Q: The target is a bacterial ASCH domain-containing protein, with this sequence: MTDIAERWWQALRRDRPDLALPEQYDLWYFGDSEDLARELLELVLAGTKTATAGLVWGADEAGTPKPGGYSLITDFDGTPRCVLQTMEVRVLPFDRVDAAFAHDEGEDDRSLASWREAHWSYFGRRCAELGREPTLDMPVFCERFRLVYPQPRG

The starting minibinder is: MSELARLVRRAVEEAFEEDPDMPFEETVAFVEEHLPDFYREYKHDQAFKRRAINRQVLRVRKEMRARASQ

Modelled complex:
């Protein structure tokens, strides 16, 4: 991170005190490539994507999202784009993620089948970084969030 | 706080003791170099870097700068 994210955050807090944004925020982007980060961010800004999933194995309490916490989402190059607030977090085995969550994640055709195919591939790449094989019971955090800024379209 | 979170926080504090103005990406690299070897898998995990390390770096940087300006 450069000072760009912090200056952006403090400017937003100053310009929008009604949002009551705290000093602390998580700083990250969606996906693992420029194209995927851009695609997923557009879904969030459109109001289509209101959930995200991540693999718990590479993180403990330090990396797991916290209900009520705020995130500053950037594009792949670190430019701030939006603010999210985490509303709910569950940890489930991969094969227990359900169709309602897949729909809220808003990707592809929003079906559970498409979600499983895409996330098996995505989590497989993360497992490779950890030196592990993906399994159907691998623990997945299932985070629901709301778009705080900018206001959702539509 | 988990043991990993404490180790990351300690490494961030050490980074800022060496250079209070250390750039964010450089601070992340410093933390990775100072994690104990038994956390080796975390040193290469990009999701851990983006959320877990970034969370501590942002938190400690703000705390250290706030103390320095008093």
């Amino acid at each position: 991170m450069t000072d760009i994210a912090e200056r952006w955050w403090q400017a937003l807090r100053r310009d929008r005190p009604d949002l009551a944004l705290p000093e602390q925020y998580d700083l990250w982007y969606f996906g693992d490539s420029e194209d995927l980060a851009r695609e997923l961010l557009e879904l969030v800004l459109a109001g289509t994507k209101t959930a995200t999933a991540g693999l718990v194995w590479g993180a403990d309490e330090a990396g797991t999202p916290k209900p009520g916490g705020y995130s500053l989402i950037t594009d792949f190059d670190g430019t701030p784009r939006c603010v999210l607030q985490t509303m709910e977090v569950r940890v489930l085995p991969f094969d227990r993620v359900d169709a309602a969550f897949a729909h809220d994640e808003g990707e592809d055709d929003r079906s559970l089948a498409s979600w499983r195919e895409a996330h098996w591939s995505y989590f497989g790449r993360r497992c490779a970084e950890l030196g592990r094989e993906p399994t159907l019971d691998m623990p997945v955090f299932c985070e629901r969030f709301r778009l705080v800024y900018p206001q959702p379209r539509g | 706080m988990s043991e990993l979170a404490r180790l990351v926080r300690r490494a961030v504090e050490e980074a800022f003791e060496e250079d209070p103005d250390m750039p964010f990406e450089e601070t992340v690299a410093f933390v990775e170099e100072h994690l104990p070897d038994f956390y080796r898998e975390y040193k290469h995990d990009q999701a851990f870097k983006r959320r877990a390390i970034n969370r501590q770096v942002l938190r400690v940087r703000k705390e250290m700068r706030a103390r320095a300006s008093q």

A: All structures and binding effects discussed here are computed, not measured.

Q: The first step is Ala47Tyr + Arg55Asn. Binder Ala47 has no steady target contact, while Arg55 forms a salt bridge with target Asp26 and hydrogen bonds to the backbone of Glu61, Ala62 and Thr64. I only want variants predicted to bind better. Does this qualify?

A: It doesn't; predicted binding goes down, and no reliable bound arrangement emerges. Asparagine lacks arginine's reach and suits helices poorly, but either substitution could be responsible.

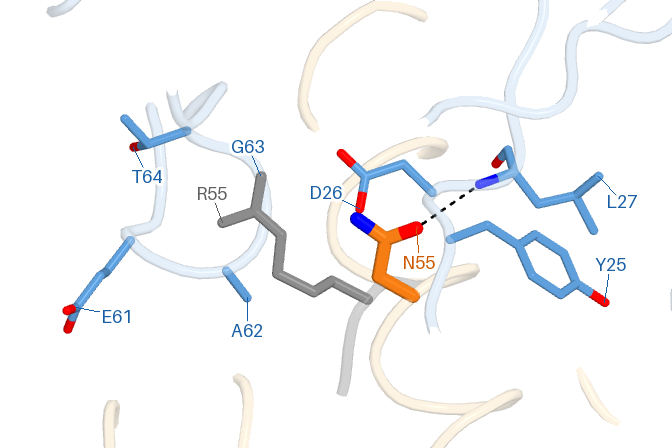
Arg55Asn near target Asp26 and Glu61 to Thr64, with the old side chain gray, the new one orange and target residues blue. The close-ups each come from a single predicted structure, whose polar contacts are dashed; some don't hold up in repeat predictions, and the text doesn't count them.

Q: Arg55Val alone replaces that same salt-bridging arginine. How does it fare in the predictions against the running best, still the starting design?

A: It fares far worse and cannot be placed on the target with confidence. Valine branches close to the backbone, which may sit badly at this point in the binder's fourth helix.

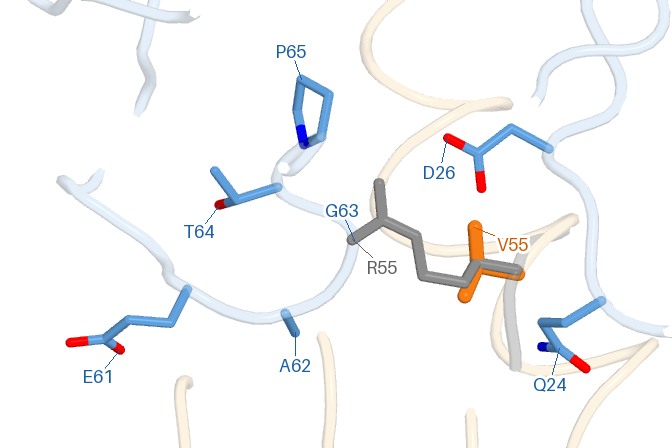
Arg55Val with target Gln24, Asp26 and Glu61 to Pro65.

Q: In Ala52Asn + Leu58Ile, binder Ala52 starts against target Ala62, and Leu58 against target Tyr25. Does the pair reduce predicted affinity?

A: No, it seems to increase, and this becomes the running best. Asn52 rests on target Gly63, and Ile58 reaches both Tyr25 and Leu27. Binder Lys62 also gains a salt bridge with target Glu23. A better hydrophobic fit is plausible, though this step cannot divide the credit.

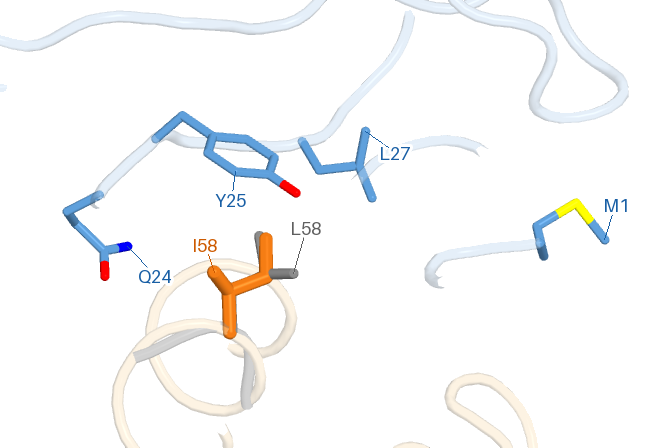
Leu58Ile beside target Tyr25 and Leu27.

Q: Next is Phe48Tyr + Ile58Leu. Binder Phe48 lies against target Gly63, and Ile58 against Tyr25 and Leu27. Does this qualify as a predicted improvement?

A: It doesn't; predicted binding falls sharply. The binder shifts, Tyr48 settles on target Gly54 and Phe141, and Leu58 keeps only Tyr25. Either the added hydroxyl or the reshaped side chain at 58 could be the cause.

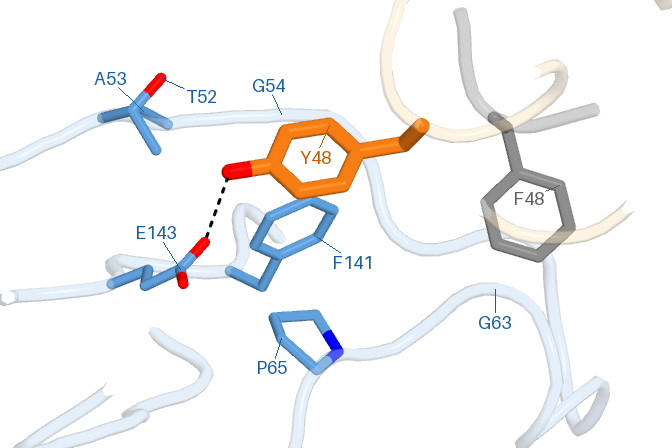
Phe48Tyr among target Gly54, Gly63 and Phe141.

Q: Take Ile58Leu alone, changing the residue that spans target Tyr25 and Leu27. How does its modelled binding compare with the running best?

A: It is far worse. Leu58 holds Tyr25 but misses Leu27, and binder Glu41 loses contact with target Leu130. The two side chains are isomers, so shape probably matters here. This also suggests that Ile58 contributed to the earlier gain.

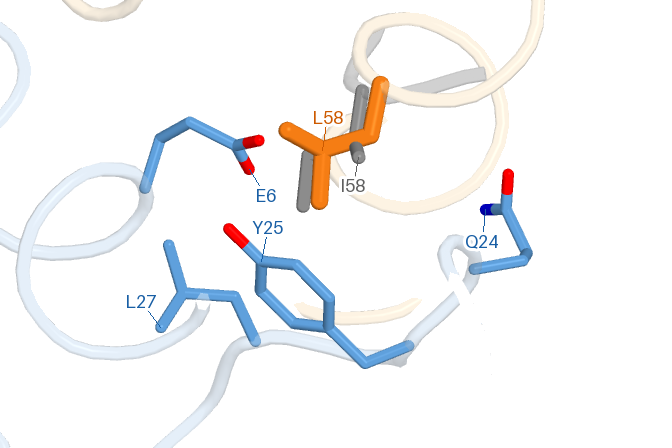
Ile58Leu beside target Gln24, Tyr25 and Leu27.

Q: Glu33Ala + Ile58Leu combines that change at the Tyr25 and Leu27 contact with one at binder Glu33, which has no steady target partner. Does it reduce predicted affinity?

A: Yes, it seems to drop steeply. Ala33 finds no partner either, Leu58 again touches only Tyr25, and binder Arg55 loses a backbone hydrogen bond to target Gln24. The leucine is probably enough to explain the drop.

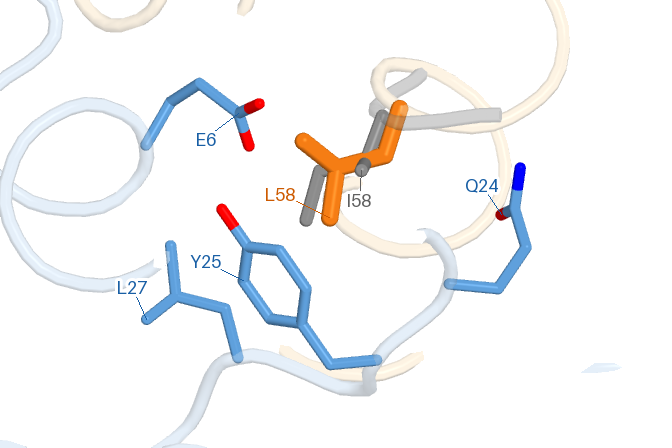
Ile58Leu with target Glu6, Tyr25 and Leu27.

Q: Now Glu3Val + Arg51Glu. Binder Glu3 makes no lasting target contact. Arg51 packs against target Asp26, Trp28 and Pro65, forms salt bridges with Asp26 and Glu143, and hydrogen bonds to Ser71. Does this make the cut for better predicted binding?

A: It doesn't; predicted binding goes far down, with no trustworthy placement. A glutamate facing the target's Asp26 and Glu143 would probably be repelled, although Glu3Val may contribute.

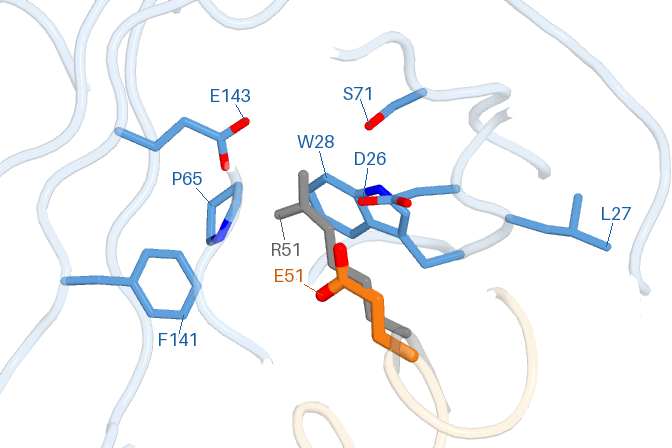
Arg51Glu, with the variant laid onto the earlier pose, near target Asp26, Trp28 and Glu143.

Q: Tyr42Met changes a residue in the binder's third helix that only grazes target Asp60 and Leu130. How is it predicted to fare?

A: About equally, so Tyr42 stays. Met42 packs against Leu130, but binder Glu41 loses its own contact there. One contact may simply replace the other.

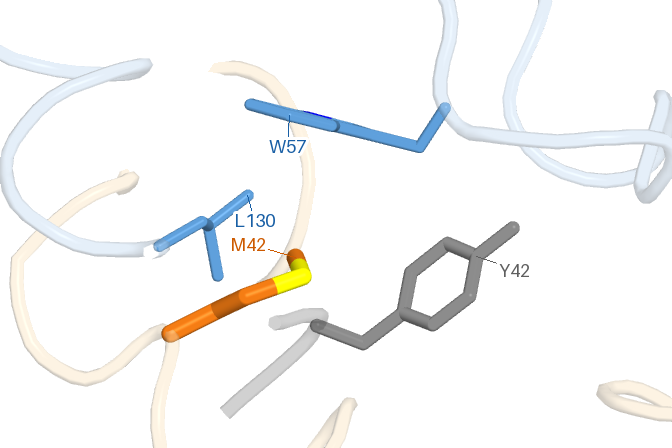
Tyr42Met, with the old binder laid onto the new pose, beside target Trp57 and Leu130.

Q: Binder Arg55 currently has its salt bridge with target Asp26 and a backbone hydrogen bond to Gln24. Does Arg55Ala reduce predicted affinity?

A: No, it seems to increase, and Ala55 joins the running best. Alanine keeps the backbone bond and sits against Asp26. The binder shifts, bringing its Asp45 onto target Arg126, Gln46 onto Tyr29 and Ala47 onto Phe141. The salt bridge appears dispensable. Alanine and arginine both favor helices, unlike valine and asparagine, and the small alanine may let the binder settle differently.

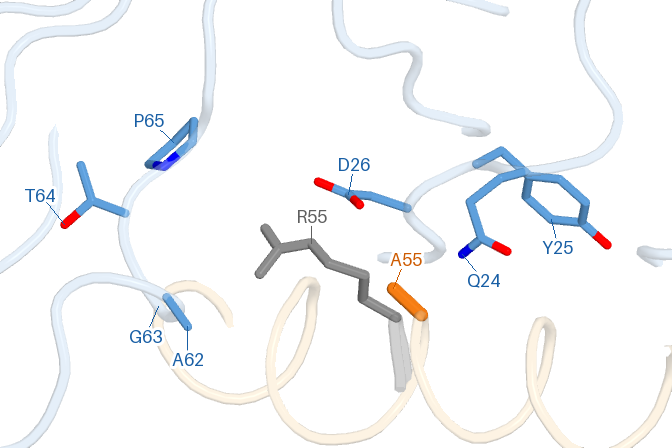
Arg55Ala beside target Gln24, Tyr25 and Asp26.

Q: Binder Phe48 now rests on target Trp57. Does Phe48Tyr by itself qualify as a predicted gain?

A: It doesn't; predicted binding goes down heavily. Tyr48 leaves Trp57 and only brushes target Phe141. The binder moves, losing its contacts from Tyr42 to Leu130, Gln46 to Tyr29 and Ala47 to Phe141. The hydroxyl probably has no comfortable place on this largely nonpolar patch.

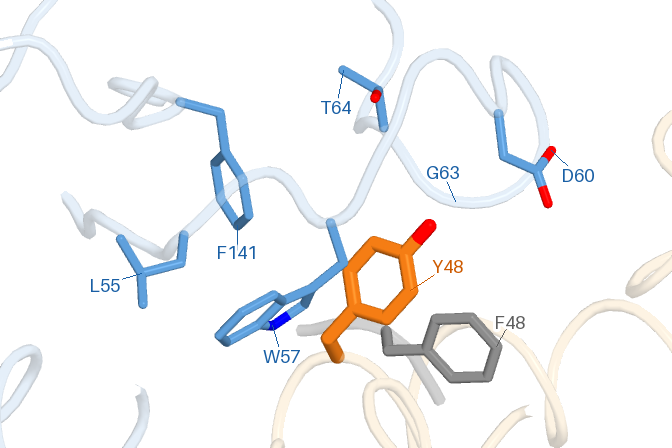
Phe48Tyr near target Trp57, Gly63 and Phe141.

Q: Binder Glu41 makes only glancing contact with target Glu129 and Leu130. How does Glu41Ile fare in the predictions?

A: It fares far worse. Ile41 does pack against Leu130, and no other contact is lost, so the contacts don't explain the result. An added hydrophobic contact need not mean a better design.

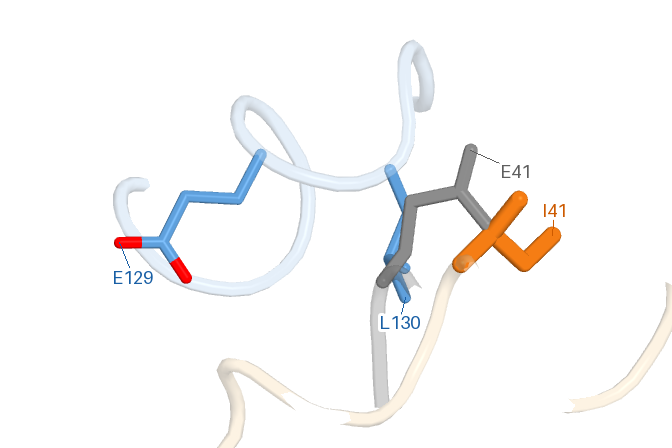
Glu41Ile beside target Glu129 and Leu130.

Q: Asp21 lies in a binder loop, with no steady target contact. Does Asp21Thr reduce predicted affinity?

A: Yes, it seems to fall greatly, and the binder has no dependable docked position. Target contacts offer no explanation. Aspartate often stabilizes turns, so the substitution may disturb the binder's own shape.

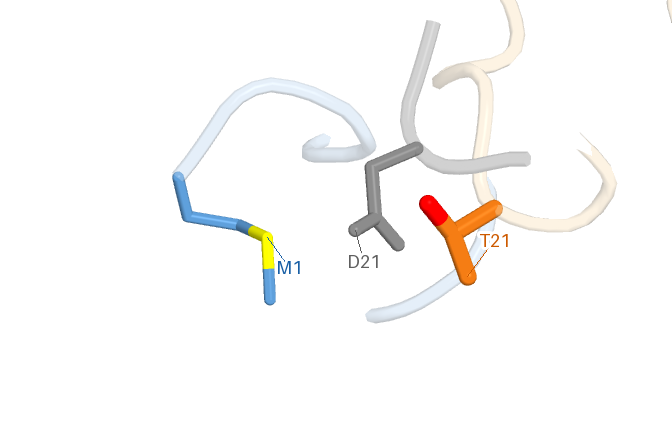
Asp21Thr with target Met1.

Q: Binder Gln46 lies against target Tyr29. Does Gln46Glu qualify if I accept only predicted improvements?

A: It doesn't; predicted binding is far lower, and the placement becomes uncertain. Glutamate is nearly the same shape, so the likely trouble is its negative charge on an acid-rich target, or the loss of the amide's ability to donate hydrogen bonds.

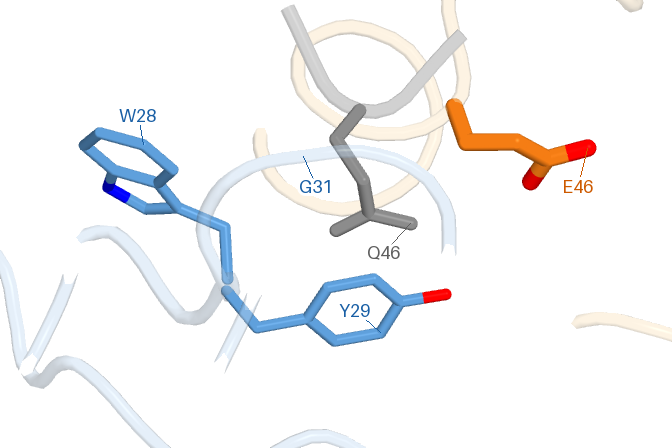
Gln46Glu, with the variant laid onto the earlier pose, near target Trp28, Tyr29 and Gly31.

Q: Binder Arg51 now packs against target Asp26, Gly63 and Pro65, forms a salt bridge with Asp26, and hydrogen bonds to the backbone of Ala62 and Thr64. How is Arg51Val predicted to fare?

A: It fares better and becomes the running best. Val51 nestles against the target loop at Gly63, Thr64 and Pro65, while binder Arg50 moves onto Asp26. A compact nonpolar side chain seems to fit the loop while leaving the acidic patch to its neighbor. Glutamate would instead have put negative charge beside that patch.

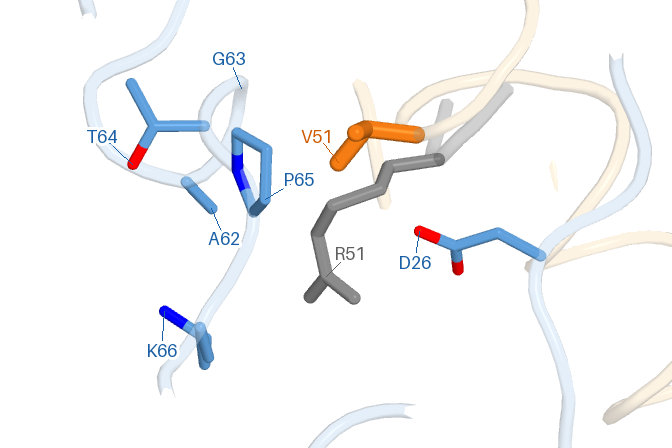
Arg51Val with target Asp26 and Gly63 to Pro65.

Q: Binder Ala55 touches target Asp26 and makes a backbone hydrogen bond to Gln24. Does Ala55Arg reduce predicted affinity?

A: No, it seems steady, and Ala55 stays. Arg55 keeps the backbone bond and regains the Asp26 salt bridge, but binder Val51 loses target Pro65 and binder Arg59 loses Gln24. These changes may cancel, and alanine's earlier advantage seems to depend on its surroundings.

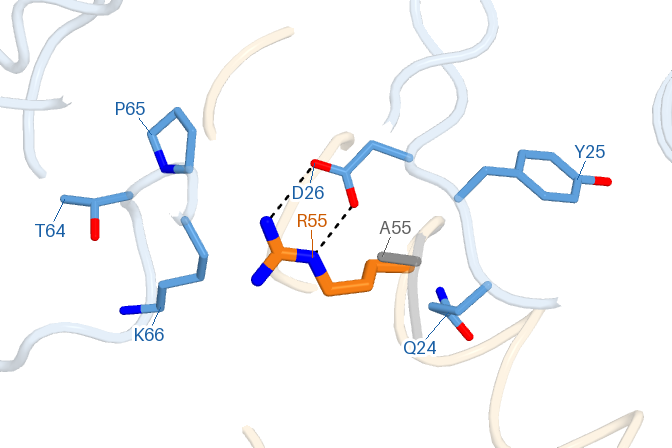
Ala55Arg near target Gln24, Asp26 and Pro65.

Q: In this running best, binder Ile58 packs only against target Tyr25. Does Ile58Leu qualify as a predicted improvement here?

A: It doesn't; predicted binding drops sharply. Leu58 also touches Tyr25, but binder Tyr42 loses a hydrogen bond to target Arg132, and binder Arg59 its backbone bond to Gln24. Reaching Leu27 therefore cannot be isoleucine's whole advantage. Its shape may help seat the entire helix.

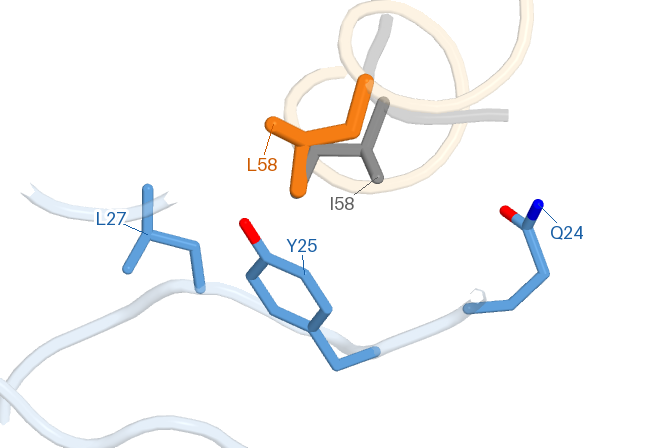
Ile58Leu next to target Gln24, Tyr25 and Leu27.

Q: Binder Phe48 still rests on target Trp57. With Val51 present, how does Phe48Tyr fare in the predictions?

A: It fares far worse, with no convincing bound arrangement. That again suggests the site needs a ring without a polar tip.

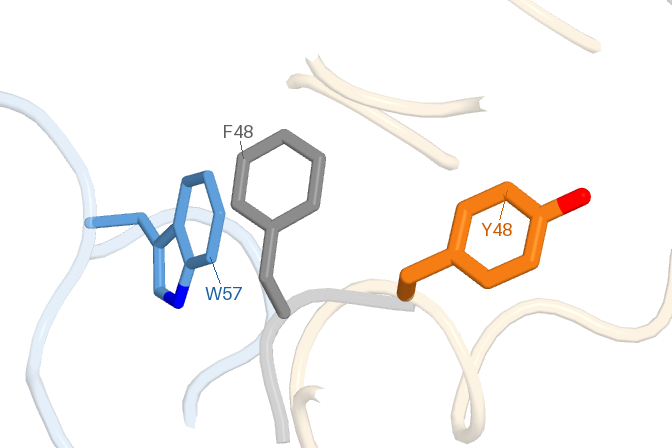
Phe48Tyr beside target Trp57.

Q: Binder Lys62 forms salt bridges with target Glu6 and Glu23 and a hydrogen bond to the Glu23 backbone. Does Lys62Arg reduce predicted affinity?

A: Yes, it seems to decrease, so Lys62 stays. Arg62 lies along Glu23 and Gln24 and hydrogen bonds to Gln24, but the salt bridges vanish. So do the bonds from binder Tyr42 to target Arg132 and from binder Arg59 to Gln24. Lysine's compact charged tip probably fits between the glutamates better.

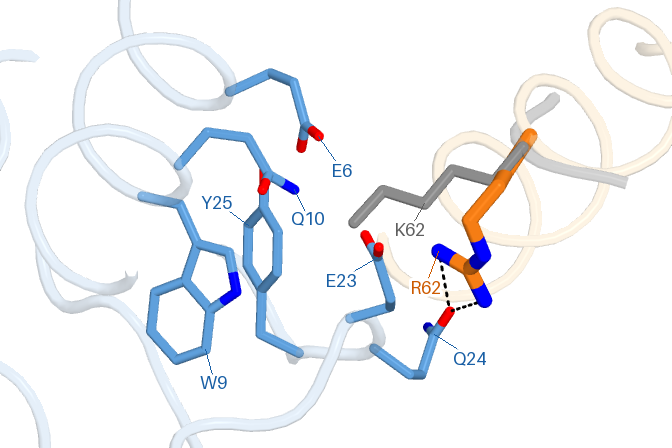
Lys62Arg among target Glu6, Glu23 and Gln24.

Q: Which design is best overall?

A: The one carrying Arg51Val + Ala52Asn + Arg55Ala + Leu58Ile. It is predicted to bind far better than the start, with a confidently modelled interface. Its sequence is: MSELARLVRRAVEEAFEEDPDMPFEETVAFVEEHLPDFYREYKHDQAFKRVNINAQVIRVRKEMRARASQ

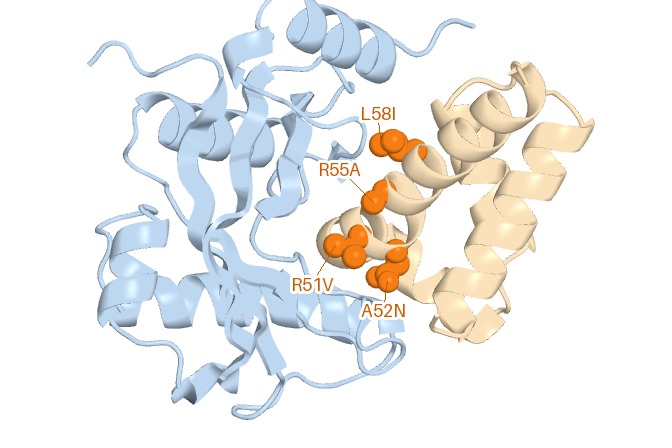
The whole final complex, with the target pale blue, the binder pale orange and side chains that differ from the start as orange spheres.

Q: What does this target want from a binder?

A: The predictions favor an interface carried mainly by the binder's fourth helix, with closely fitted nonpolar side chains: phenylalanine at 48 on target Trp57, valine at 51 on the Gly63 to Pro65 loop, and isoleucine at 58 on Tyr25. Position 55 takes a helix-friendly residue, with alanine and arginine about equal once Val51 is present.

Positive charges meet the target's acids: binder Arg50 pairs with Asp26 and Glu143, Arg61 with Asp3, and Lys62 with Glu6 and Glu23. Neutral Gln46 hydrogen bonds to target Tyr29, and binder Asn54 to the Leu27 backbone. Binder Glu41, Tyr42 and Asp45 cover target Trp57, Arg126 and Leu130. Of these supporting positions, 50, 61, 54 and 45 are never varied, so their roles rest on modelled contacts alone.

The predictions disfavor tyrosine at 48, leucine at 58, valine at 55, isoleucine at 41, arginine at 62, threonine at 21, and negative charge at 46 and probably 51. Even conservative substitutions can be costly here, and exact fit seems to matter more than keeping every salt bridge.